How does a small protein grip a surface that mixes greasy side chains with charges of both signs? That is the problem posed by this site on a polymerase beta nucleotidyltransferase domain-containing protein from Alphaproteobacteria, where covering the nonpolar atoms risks stripping water from their charged neighbours. All structures and effects on binding here are a computer model's presumably reasonable guesses, and none has been measured.

The target: MTVWLRAAMAGATANLQTAFLFGSAIDPKAVARDIDIVLVTKEGAGEKGWHAIRDWRDRLAVDFEERFHMPLSAMVVTPSEWAEIDGVVVREREVLI

The starting binder, an 88-residue miniprotein and the first incumbent: QGSISVKYKDGKIEVRNVSKNQKLSVTLDKETGKAKLSFQGKFVASSEIKDPEKFEKDVEELLEKLEKGEISIFQAFTEIKDLIHDNN

This is the structural model for those sequences.
């Protein structure tokens, strides 16, 4: 699962700064029913870069669900938006890239 | 799954997943068109919505999916954030 996700991130590196896995998928006490990801765009990617990552994310979610039979929820954020939610909305996490 | 509670009042929508202590709040001021999105009490995004009636309808459709268990509260949060981003 995470190996597949990390490999998929290689297709988005032009506009993607970092990506985090969080939520039930990283909780050893939980049975994950879906996969939660945050995708942080590169500084300066602008609207074009944000839309490119969003479109890529939408295809990834379809491909993920077809392969693993689980929904993937992936939020695309700019670095300034990430600064607002880091440590508040997303606390414990695993780095994908 | 968890217990989802959705409350609608005077342009404010509050969604709670009580079993996971999660709260999503969306407000829309129909006079100004200003929408606000919060998650876990944290203000995340706002924009002046060009078509408030369409925004309200799109949000309601997402909340129906959430109540049916077709999407998670984080997926609903994600999609509403995308709507706010695209409407500025």
């Amino acid at each position: 699962m995470t190996v597949w996700l990390r490999a998929a991130m290689a297709g988005a590196t032009a506009n993607l700064q970092t990506a985090f896995l969080f939520g039930s998928a990283i909780d050893p006490k939980a049975v994950a029913r879906d996969i939660d990801i945050v995708l942080v765009t590169k500084e300066g990617a602008g609207e074009k870069g944000w839309h490119a990552i969003r479109d890529w994310r939408d295809r990834l979610a379809v491909d993920f669900e077809e392969r693993f039979h689980m929904p993937l929820s992936a939020m695309v954020v700019t670095p300034s938006e990430w600064a607002e939610i880091d440590g508040v909305v997303v606390r414990e996490r695993e780095v994908l890239i | 799954q968890g217990s989802i509670s959705v409350k609608y009042k005077d342009g404010k929508i509050e969604v709670r997943n009580v079993s996971k202590n999660q709260k999503l709040s969306v407000t829309l001021d129909k006079e100004t068109g200003k929408a606000k999105l919060s998650f876990q009490g944290k203000f995340v995004a706002s924009s002046e919505i060009k078509d408030p009636e369409k925004f309200e309808k799109d949000v309601e459709e997402l909340l129906e999916k959430l109540e049916k268990g077709e999407i998670s509260i984080f997926q609903a949060f994600t999609e509403i954030k995308d709507l706010i981003h695209d409407n500025n």

What does F77M do in the binder's second helix? It is expected to help, and the design becomes the incumbent. Phe77 rested on the target's Met75, while Met77 also reaches Val89, perhaps because a flexible chain fits this nonpolar patch more closely. The binder's Phe74 gains Val89 too, though its Lys42 loses a salt bridge to the target's Glu84.

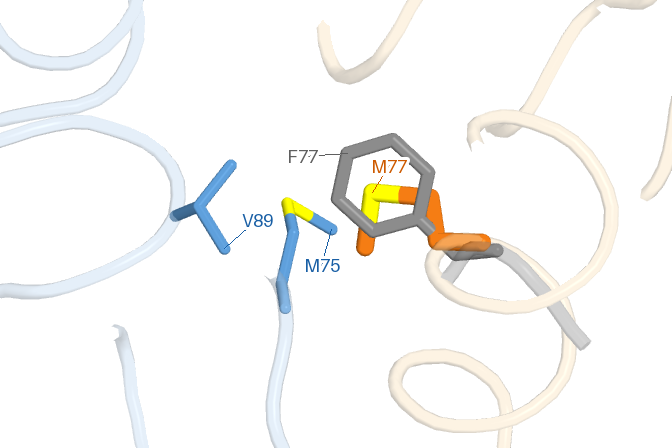
F77M beside the target's Met75 and Val89, with the old side chain gray, the new one orange and target residues blue. Only one of the repeated predictions is pictured each time, with dashes for its possible hydrogen bonds; only those that persist from model to model count as bonds in the text.

How do A45S and Q75K fare together? The ranking holds level, so the incumbent stays. Ser45, on the binder's fifth strand, grazes the target's Glu81, where alanine had no lasting contact. In the helix, Lys75 still lies against the target's Ser73 but lacks glutamine's hydrogen bond.

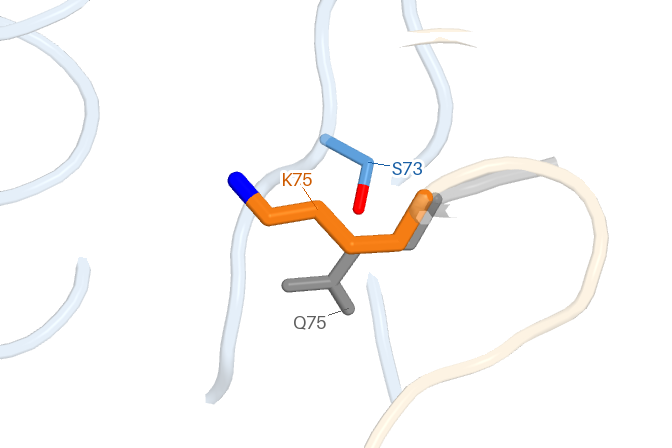
Q75K with the target's Ser73.

What about N21G, in the binder's third strand? It makes no appreciable difference and is dropped. Neither asparagine nor glycine keeps contact with the target.

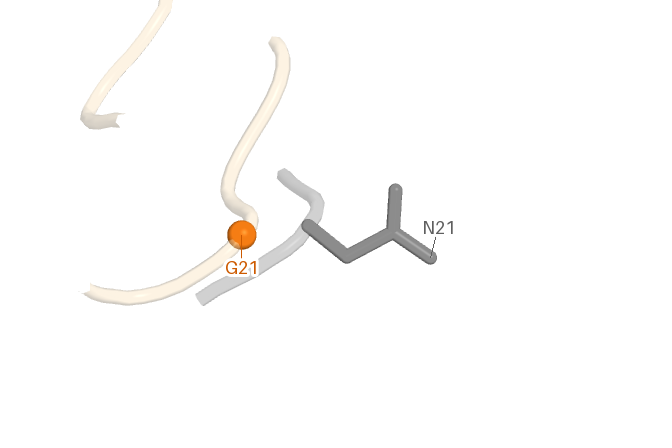
N21G, with no target residue near enough to draw.

What comes of F74L, D82F and D86A, all in the second helix? This design ranks far lower, with no reliable placement on the target. In the incumbent, Phe74 nestles among the target's Phe22, Val38, Met75, Val89 and their neighbours, while Asp82 and Asp86 pair with its Arg57 and Arg54. Shrinking the ring and removing both charges could each be costly, but their effects cannot be separated.

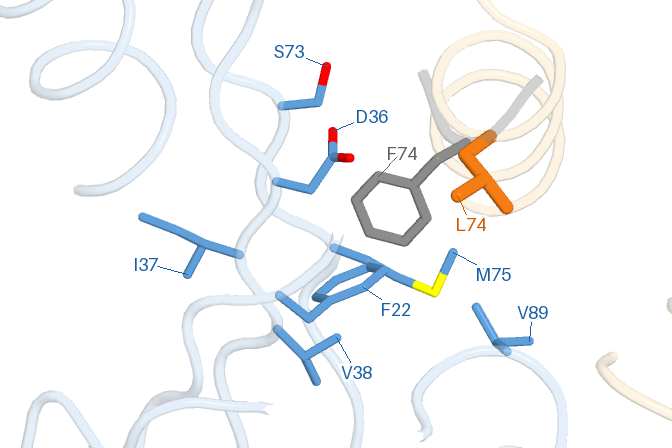
F74L overlaid on the earlier pose, among target residues including Phe22, Val38, Met75 and Val89.

How does the binder respond to K20R, K42R and K81I? It ranks higher, and all three mutations are carried forward. On the fifth strand, Lys42 only leaned on the target's Val88, whereas Arg42 adds a salt bridge and a backbone hydrogen bond to Glu84, as its branched, charged tip allows. In the helix, Ile81 keeps lysine's contact with the target's Met75 but gives up those with Val76, Val77 and Glu81. The binder's His85 now hydrogen-bonds to that glutamate. Position 20, in a loop, makes no steady contact, and no single mutation can claim the gain.

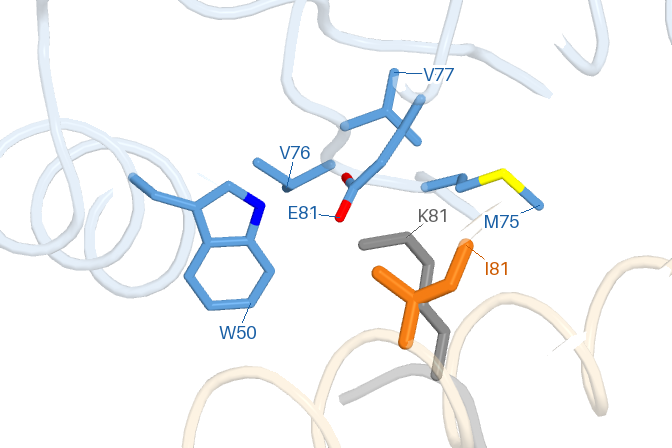
K81I with the target's Trp50, Met75, Val76, Val77 and Glu81.

What happens with V44E, D82W and H85Y? They are expected to hurt greatly, and the binder settles in a different pose. Val44 had covered the target's Ile85, Asp82 had paired with Arg57, and His85 had hydrogen-bonded to Glu47 and Glu81. Now Glu44 makes a backbone hydrogen bond with the target's Ser73, Trp82 lies on Val88 and Arg91, and Tyr85 just brushes Asp36. The original fit probably cannot absorb so much altered charge and bulk.

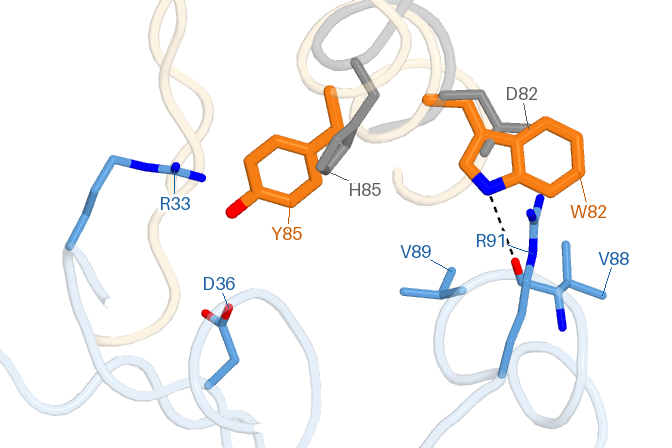
H85Y and D82W near the target's Asp36, Val88 and Arg91, with the old binder overlaid on the new pose.

Where do K23T, A45S and Q75K leave the design? It ranks about level, and the incumbent remains. Ser45 adds a hydrogen bond to the target's Glu81, which alanine merely touched, while Lys75 loses the bond to Ser73. The two may cancel. Position 23, in the third strand, stays clear of the target.

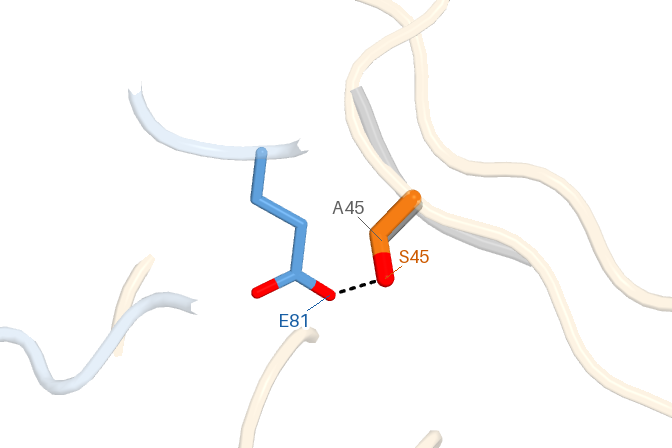
A45S with the target's Glu81.

What is the effect of K7E with R42K? The pair is expected to hurt. Lys42 retains the target's Val88 but loses both of arginine's links to Glu84. Position 7, in the first strand, has no steady target contact, so the arginine is the likelier explanation: equal charge need not mean equal bonding.

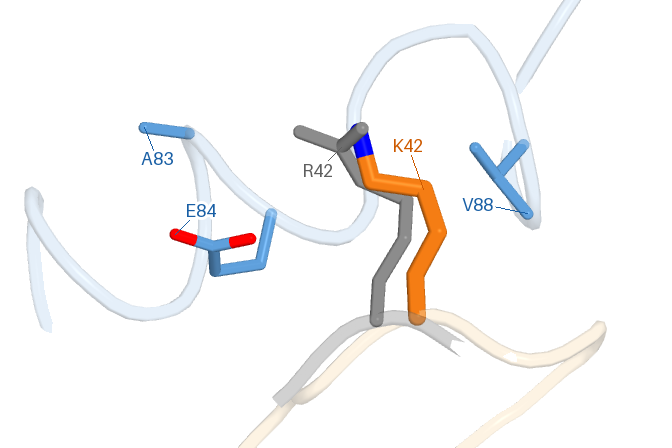
R42K with the target's Ala83, Glu84 and Val88.

How do the helix neighbours I81F and D82Y perform? The design ranks much lower and cannot be docked with confidence. The rings replace an isoleucine on the target's Met75 and an aspartate on Trp50 and Arg57. Crowding, the missing salt bridge or both may be responsible.

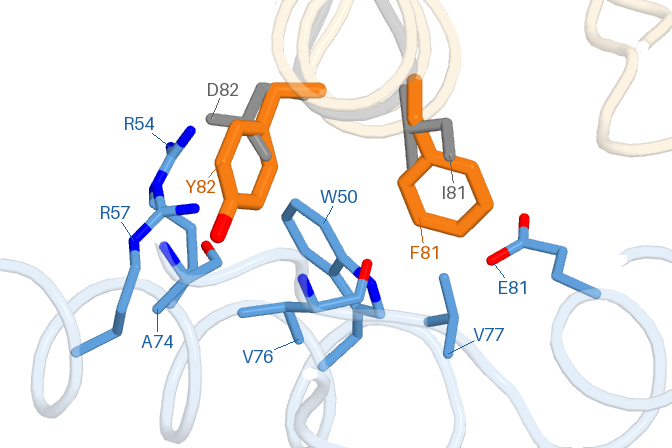
I81F and D82Y overlaid on the earlier pose, near target residues including Trp50, Arg57 and Val76.

What follows from V44K and F74L? A lower ranking follows. Lys44 leaves the target's Ile85, and Leu74 keeps only Phe22 from the aromatic ring's broad patch. The binder's Phe43 picks up contacts, including Ile85, but Arg42 lets go of the target's Glu84. Lost nonpolar packing plausibly explains the drop.

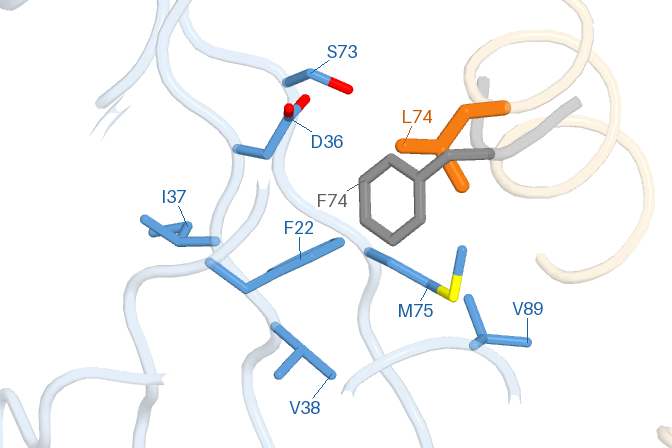
F74L among target residues including Phe22, Asp36, Met75 and Val89.

And F39P, R42K and I81N? Together they are expected to hurt. In the fourth strand, Pro39 holds the target's Val89 but loses Val88, and proline lacks the backbone NH that strands use to pair. Lys42 again misses Glu84. Asn81 stays on the target's Met75 and adds a hydrogen bond to the backbone of Val76, apparently too little to compensate.

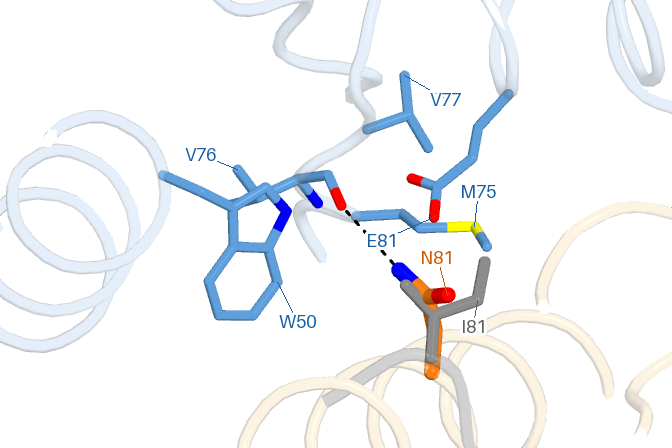
I81N with target residues including Met75, Val76 and Glu81.

What do F43L and M77Q bring? The expected effect is neutral, and neither is kept. Position 43, on the fifth strand, skims the target's Glu84 with either side chain. Polar Gln77 only brushes Met75 and Val89, where methionine sat against Val89, yet the ranking shows no clear cost.

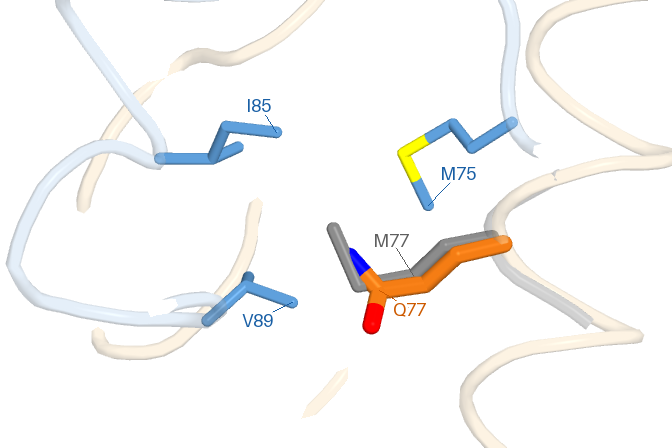
M77Q with the target's Met75, Ile85 and Val89.

How does F43L do alongside A45S? This design ranks higher and takes over as incumbent. Ser45 offers its hydroxyl to the target's Glu81, and this time the binder's Gln75 is left in place. Leu43 still skims Glu84, while Arg42 slips off Val88. The new hydrogen bond is a plausible cause, although neither mutation is tested alone.

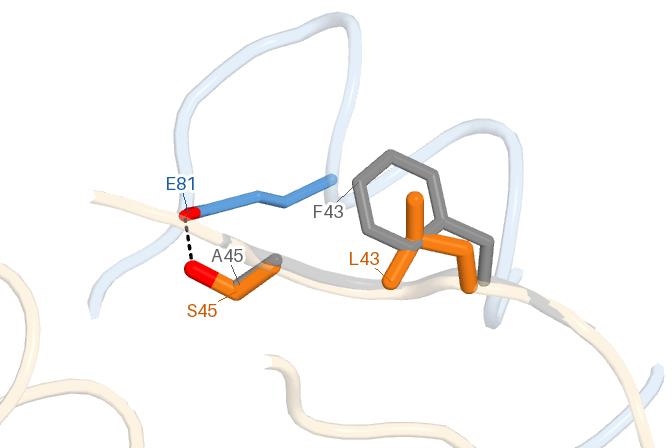
A45S and F43L with the target's Glu81.

What of S45Y with D82N? The ranking falls steeply, and no trustworthy pose emerges. Tyrosine puts a large ring where serine bonded to the target's Glu81. Asparagine keeps aspartate's size but lacks the charge that paired with Arg57. Either could be at fault.

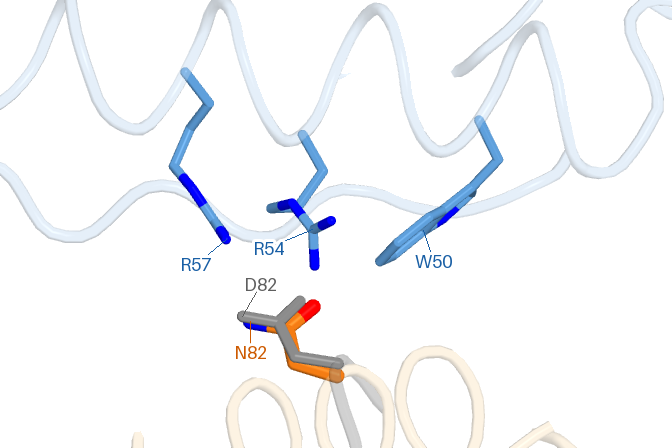
D82N overlaid on the earlier pose, with the target's Trp50, Arg54 and Arg57.

What does A35G do in the fourth strand? It ranks much like the incumbent, which stays. Neither residue holds the target, and small contact shifts elsewhere have no obvious link to the mutation.

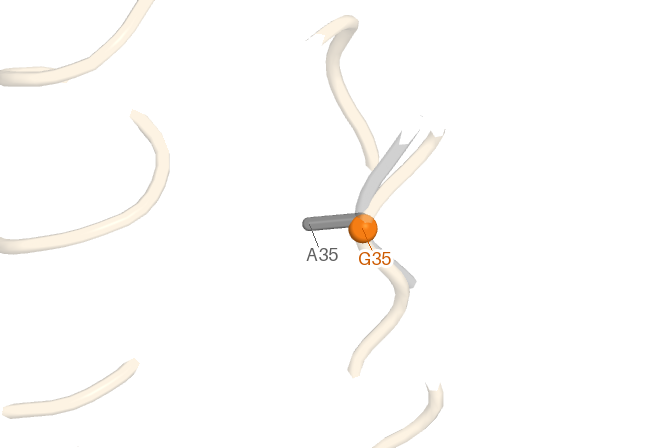
A35G, with no target residue within drawing range.

How do F39W and V44S turn out? They are expected to hurt badly. Trp39 covers the target's Val88 and Val89 as phenylalanine did, but Ser44 only grazes Ile85 and nearby glutamates, and the binder's Phe74 loses Val89. A loosened nonpolar patch may contribute, though the contacts do not fully explain so large a fall.

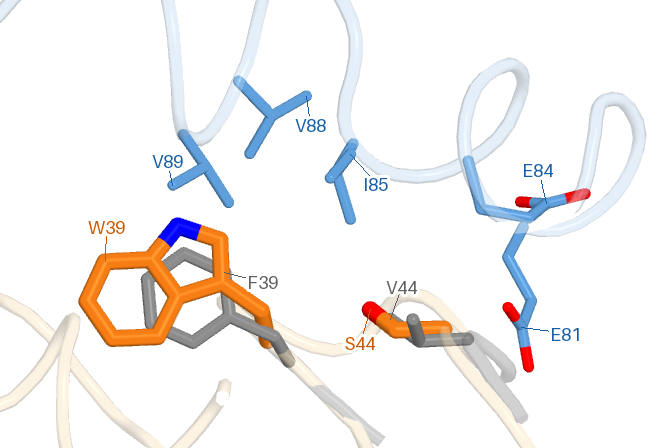
F39W and V44S with the target's Glu81, Glu84, Ile85, Val88 and Val89.

The best design overall carries K20R, K42R, F43L, A45S, F77M and K81I. It ranks far higher than the start, with a confidently predicted interface.

Its sequence: QGSISVKYKDGKIEVRNVSRNQKLSVTLDKETGKAKLSFQGRLVSSSEIKDPEKFEKDVEELLEKLEKGEISIFQAMTEIIDLIHDNN

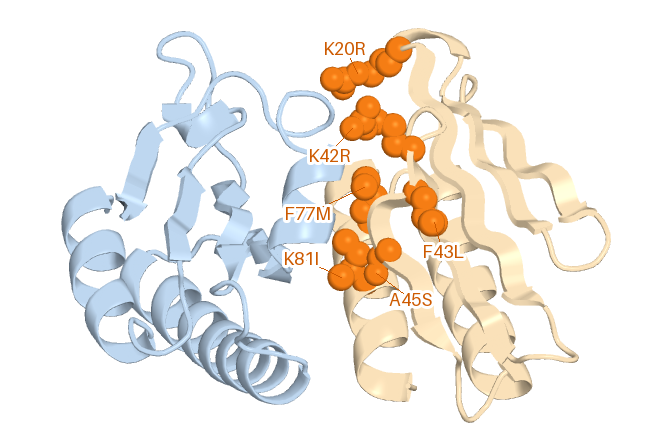
The final complex, with the target pale blue, the binder pale orange and the mutated side chains as orange spheres.

What, then, does this target want? The predictions favor a nonpolar centre: the binder's Phe74 spread from the target's Phe22 to Val89, Phe39 and Met77 on Val89, Val44 on Ile85, and Thr78 and Ile81 on Met75. Around it they favor matched polar partners: Arg42 for the target's Glu84, a small hydroxyl at 45 for Glu81, Gln75 for Ser73, His85 for Glu47 and Glu81, and Asp82 and Asp86 for Arg57 and Arg54.

They disfavor leucine at binder position 74, polar residues at 44, a return to lysine at 42, rings at 45 or 81, and any tested replacement of Asp82. Each of those was tried only alongside other mutations, so these warnings are inferences.